# A nanobody against a leucine-rich helix and its charged borders

This site on a bacterial DUF5615 domain-containing protein poses a mixed chemical problem. A helix exposes several leucines, with an aspartate at one end and an arginine on a nearby strand, so a binder must cover nonpolar surface while accommodating both charges. Nothing here is measured: the structures are predicted, and the effect of each sequence change is inferred from computation.

Target sequence: MRLIVDAQLPRRLSIWFCSIGHDSIHTLNLPERNRTADNSVAKIADSDGRIVVTKDSDFLSLKLLTHSPQKLLFVSAGNLNNDSLLHMFESNIDIIEKLFLTFEIVEINASMVIGRNLD

Starting nanobody: QVQLVESGGGLVQAGGSLRLSCAASGYKGSDYVFGWYRQAPGKERELVAGIAVSSNRSYYADSVKGRFTISRDNAKNTVYLQMNSLKPEDTAVYYCAAIDINGSMRRYWGQGTQVTVSS

Here is the predicted structure of the unmutated complex.
């Protein structure tokens, strides 16, 4: 998968995606870094064919209203430490990748991984 | 079943103002995103403005920024679109939409209200 990890998630998650063979960047890799606006992140993601990875429900609202970003990985888990966050992704990465073959939105938390589409 | 009823459309001279209302009913106590969309003859339906209930964050199309304001009255379950400095290019049928972001991600539409801006 090609991904962009939003500033509210740790760089360590982006590094981990790369370590297992995915192409991931973090918003801190962008010129405006953590000040990059949500619509700018979505535009960059769509132009590069990247999945936006975020815990911010405002990205979900943006996608539902505007259809951008085209693909969204929504983390609805609460405040997890980095080790717990990485373990959650490590345990579910194959399912996440499979769901994005059919769905534009994949939601992950401590209890579930689910694909969703608008309409 | 969510039901949306738009009102406040009409004929107005360029530079004038209108206030659209969208009365919403029949939704379960869930997070919603509300949007105003418009469709001119021969054109695709486009987002004008949106509001996320949980964050109270507003979104605007570039063509209406600074002229239009979306707002919500929680007590009346009503979403408003204040349209100022109207232009002939704003002539369209205006639709209210509600998107249930909890699980179903269903989009519900109103019947629309005509706005006509004369030069």

Numbering is sequential along each chain rather than following an antibody scheme. Target residues are labelled as such, and all others belong to the nanobody. Each variant is built on the incumbent, the best design so far, and compared with it.

## CDR3 between helix and strand

The first variant is S55T+M105F. S55 in CDR2 hydrogen-bonds to target D58, and M105 in CDR3 rests on target L60, I105 and R116. Predicted binding is essentially unchanged, and the starting design stays. T55 keeps the hydrogen bond and F105 adds target L64, without evident net benefit.

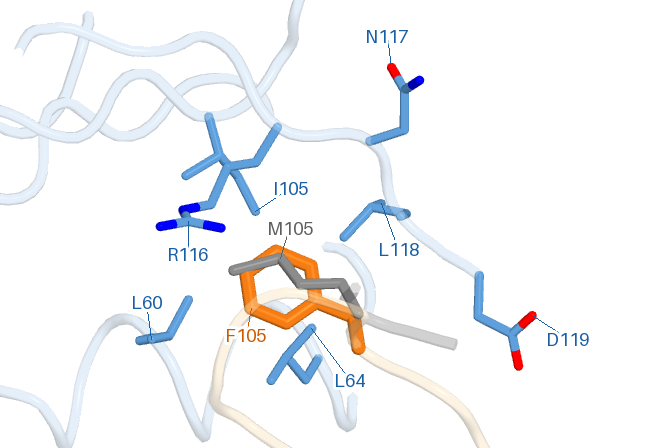
M105F beside target L60, L64, I105 and R116, with the old side chain gray, the new one orange and target residues blue. Each close-up shows one of several predicted models, with close polar atoms joined by dashes; the description keeps to bonds found in a majority of the models.

I101V+M105Q alters the same methionine along with I101, which touches target L64 and forms a backbone hydrogen bond to target R116. The variant is predicted to bind more weakly than the incumbent. V101 touches target L60 and L64 but lacks that bond, and Q105 retains only target R116. Polar glutamine may cover this patch poorly, though either substitution could be responsible.

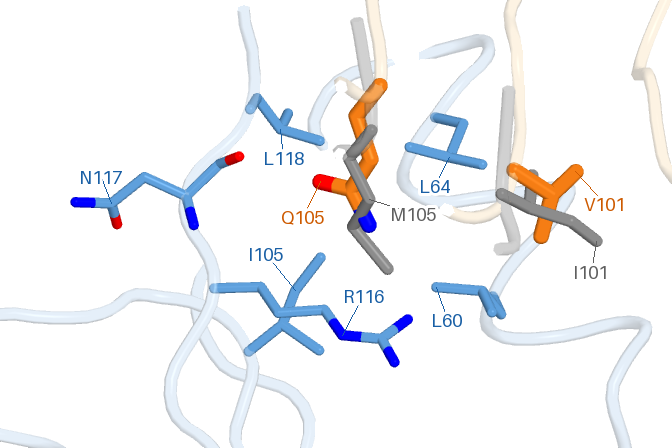
I101V+M105Q near target L60, L64, I105 and R116.

N102T+M105H pairs another replacement of M105 with one at N102, which grazes target R116. This binder shows a predicted gain in affinity and becomes the incumbent. T102 has no persistent contact, while H105 lies against target L60, L64 and R116. A compact, partly polar ring may suit this boundary between leucines and arginine, but its contribution is not isolated.

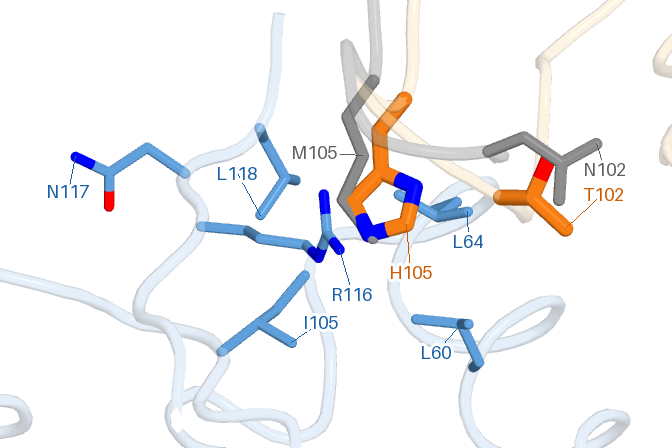
N102T+M105H near target L60, L64 and R116.

## The helix face and the CDR3 flank

In Y59G+R106Y, the CDR2 tyrosine being replaced covers target S61, L62 and L65 and hydrogen-bonds to the backbone of target D58; R106 in CDR3 only brushes target D119. The model estimates sharply diminished binding. G59 scarcely reaches target L65, Y106 makes no stable contact, and the nanobody shifts. D31 and S54 gain hydrogen bonds, but framework residues Y37 and L47 lose their hold on target L65, and S55 loses target D58. Removing the ring probably deprives the helix of an anchor.

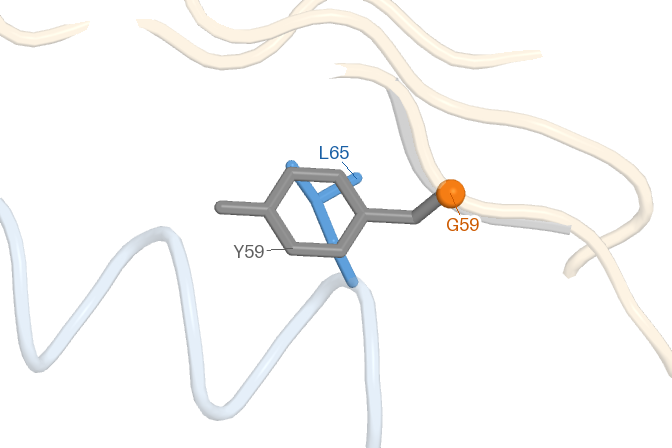
Y59G near target L65, with the old binder laid onto the new pose.

S104V+R106Y changes two peripheral CDR3 residues, with S104 skimming target R116 and N117. Predicted binding is reduced. Both new side chains make only marginal contacts, and I99 loses target L65, so the cost may be indirect.

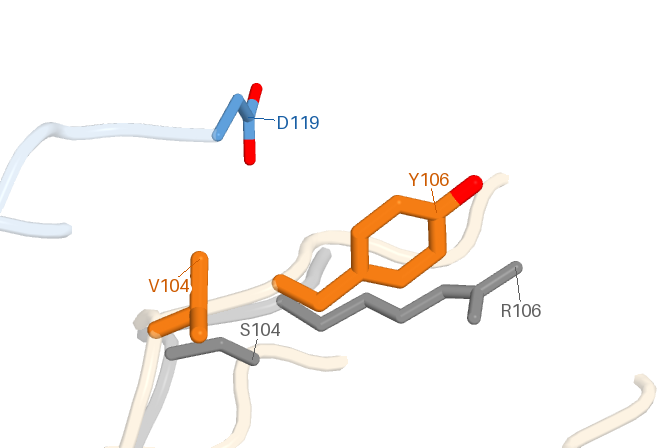
S104V+R106Y near target D119.

Y59M+I99K replaces the tyrosine and CDR3 residue I99, which sits on target L64 and L65. The variant is expected to bind far more weakly, and no reliable pose emerges. Losing the ring and placing a charge against leucines are both plausible causes.

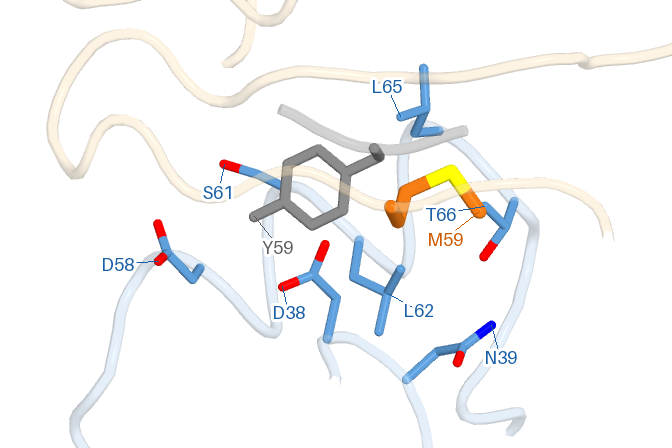
Y59M near target D58, S61, L62 and L65.

## CDR2 at the acidic edge and the CDR3 stem

R57K+S58L lies in CDR2. R57 forms salt bridges with target D38, D56 and D58, whereas the nanobody's S58 has no regular contact. The variant shows a predicted gain in affinity, and both substitutions are carried forward. K57 rests against target D58 without the salt bridges, and L58 makes no lasting contact. The contacts do not explain the gain.

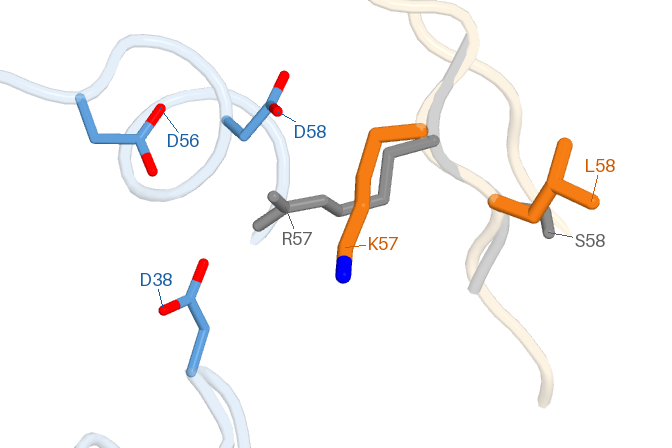
R57K+S58L near target D38, D56 and D58.

S55T+I99G revisits the serine bonded to target D58 and the isoleucine on target L64 and L65. Modelled binding falls steeply. T55 and G99 barely reach the target, and Y59 loses its hydrogen bond and its contact with target S61, although K57 gains salt bridges to target D38 and D58. Since S55T appeared tolerated earlier, the missing isoleucine side chain is the likelier cause.

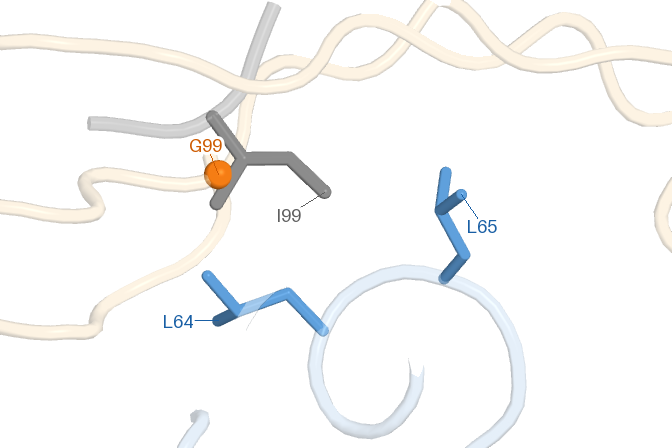
I99G beside target L64 and L65.

S54A+D100P+R107T spans CDR2 and CDR3. S54 has no steady partner, D100 grazes target L64, and R107 hydrogen-bonds to the backbone of target L64 and, through its own backbone, to target D119. Predicted binding improves, making this the incumbent. A54 and P100 add no contacts, and T107 keeps only the bond to target D119. Proline may stiffen CDR3 or remove an awkward charge near leucine, but the three effects cannot be separated.

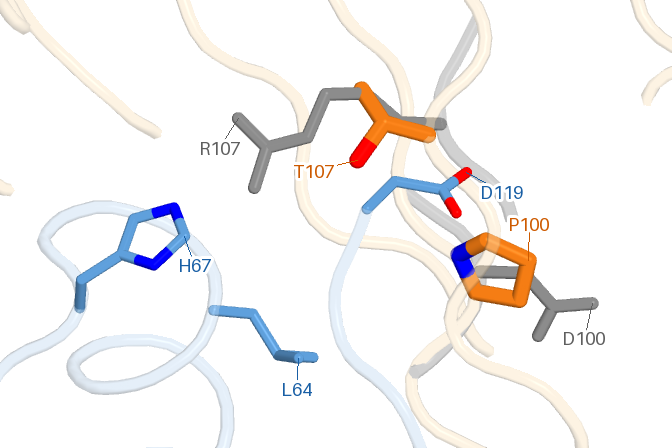
D100P+R107T near target L64, H67 and D119.

## The helix face and the strand margin

Y59L+P100Y exchanges the tyrosine on the helix and the proline that brushes target L64. The variant is predicted to bind much more weakly. L59 keeps target L62 and L65 but loses target S61 and the hydrogen bond, while Y100 adds nothing. Hydrophobicity alone may be insufficient at position 59, and losing the proline could also matter.

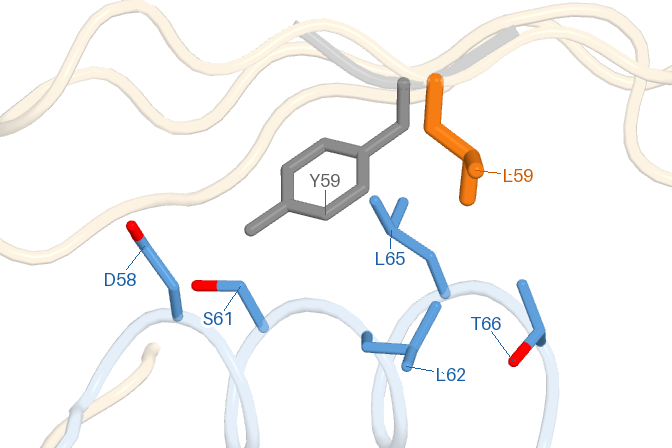
Y59L near target D58, S61, L62 and L65.

V33T+H105Y changes V33 in CDR1, which contacts target S61 and L65, and H105, now against target L64 and R116. The binder shows a predicted loss of affinity. T33 keeps the same partners, and Y105 adds target L60 and I105. A hydroxyl beside target L65 may be unfavorable, or the larger ring may fit less well.

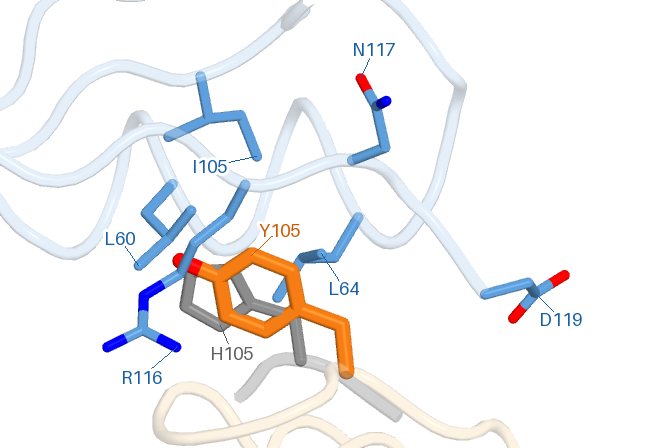
H105Y near target L60, L64, I105 and R116.

S55G+S104D replaces one serine bonded to target D58 and another that skims target R116. The model estimates diminished binding. G55 loses its bond. D104 and H105 gain hydrogen bonds to target N117, but I101 leaves target L64 and H105 leaves target R116. The new polar contacts apparently fail to repay these losses.

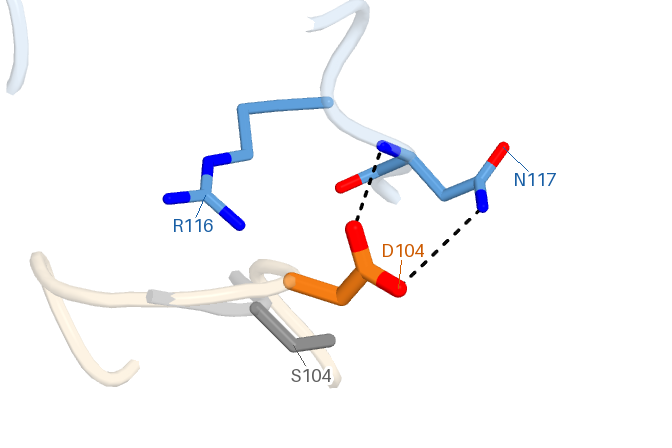
S104D near target R116 and N117.

I99V+P100W alters adjacent CDR3 residues, the first covering target L64 and L65 and the second grazing target L64. Predicted binding is greatly reduced. V99 no longer reaches target L65, and W100 remains marginal despite its size. Shorter reach or an altered loop shape could account for this.

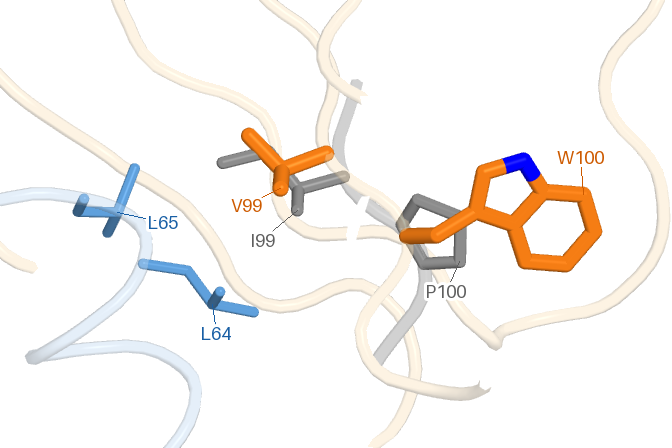
I99V+P100W beside target L64 and L65.

## CDR2 and its neighbors

G50R+Y59F changes a CDR2 glycine just touching target L65 and removes the hydroxyl from Y59, the hydrogen-bond partner of target D58. The variant is expected to bind far more weakly, and the model cannot place it confidently. Arginine may crowd the helix, so the hydroxyl's role remains unresolved.

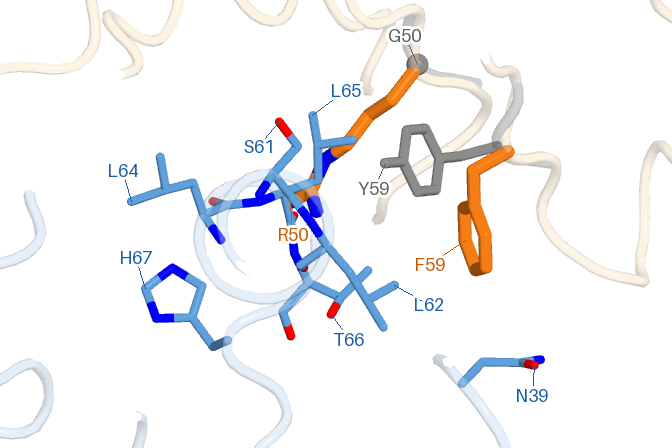
G50R+Y59F near target S61, L62 and L65, with the variant laid onto the earlier design's pose.

V33F+K57N+Y59F changes the same tyrosine, the valine on target S61 and L65, and the lysine against target D58. The predicted loss of affinity is large, again without a dependable pose. Crowding at position 33, lost charge and the missing hydroxyl are all candidates.

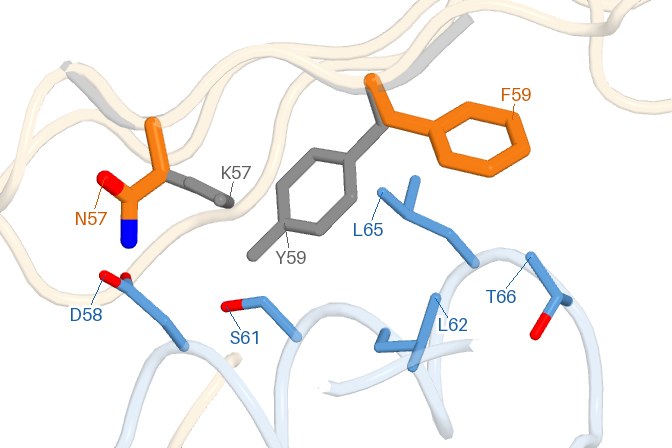
K57N+Y59F near target D58, S61, L62 and L65, with the variant laid onto the earlier design's pose.

A52I+K57R enlarges an alanine grazing target D58 and S61 and restores arginine in place of the lysine on target D58. Modelled binding drops sharply. R57 forms a salt bridge with target D58, and I52 presses on target S61, while Y59 loses both that serine and its hydrogen bond. Isoleucine may be displacing the tyrosine.

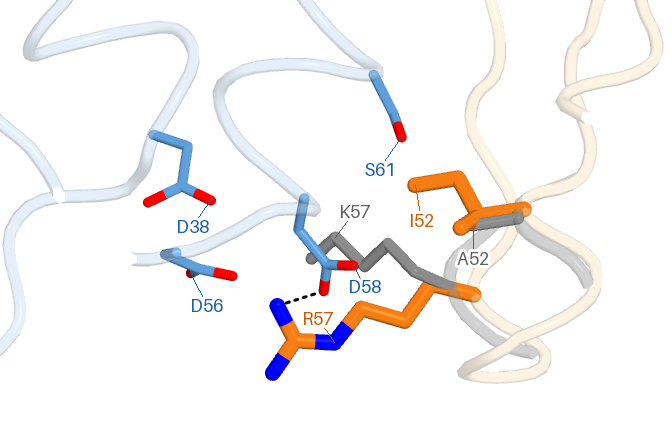
A52I+K57R near target D38, D56, D58 and S61.

N56D+S104R+H105Y combines CDR2 residue N56, which has no consistent contact, with S104 near target R116 and H105 on target L64 and R116. Predicted binding is reduced. Neither new charged residue engages the target. Y105 adds target L60, I105 and L118 and a backbone hydrogen bond to target D119, while T107 loses its own bond there. Broader contact at position 105 again comes without a net gain.

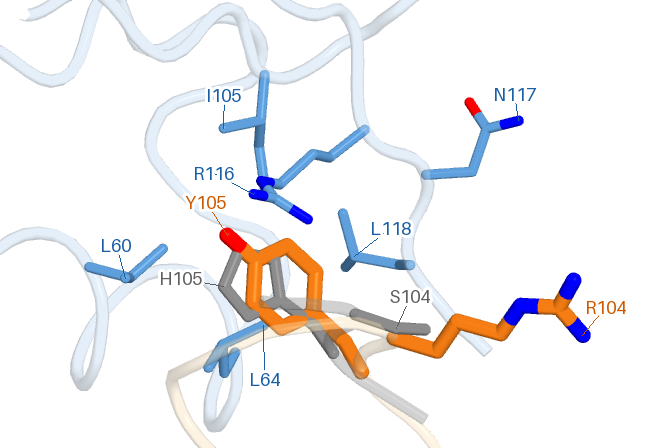
S104R+H105Y near target L60, L64, I105, R116 and L118.

## The resulting interface

The best design carries S54A+R57K+S58L+D100P+N102T+M105H+R107T. Its modelled interface is confident, and its predicted binding is far better than that of the starting nanobody.

Final nanobody: QVQLVESGGGLVQAGGSLRLSCAASGYKGSDYVFGWYRQAPGKERELVAGIAVASNKLYYADSVKGRFTISRDNAKNTVYLQMNSLKPEDTAVYYCAAIPITGSHRTYWGQGTQVTVSS

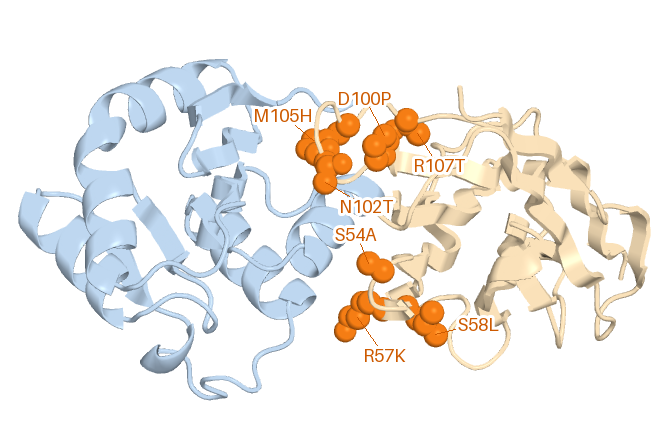
The final complex, with the target pale blue, the binder pale orange and side chains that differ from the start as orange spheres.

## What the target wants

The predictions favor close nonpolar cover of target L64 and L65 by V33, Y37, L47, I99 and I101, with Y37 also bonding to the target backbone. Tyrosine at 59 and isoleucine at 99 have the strongest support: every variant replacing either fares far worse, although each also carries another substitution.

At target D58, the predictions favor a small hydroxyl side chain at 55 and lysine at 57, the latter introduced alongside leucine at 58. In CDR3 they favor proline at 100, serine at 104, histidine at 105 against target L64 and R116, and a backbone bond from 107 to target D119. These preferences likewise rest on combined substitutions.

The modelled results argue against bulk at 33, 50, 52 or 100, and against shortening or charging position 99. Extra salt bridges or peripheral contacts appear not worth pursuing when they come at the expense of packing on the helix.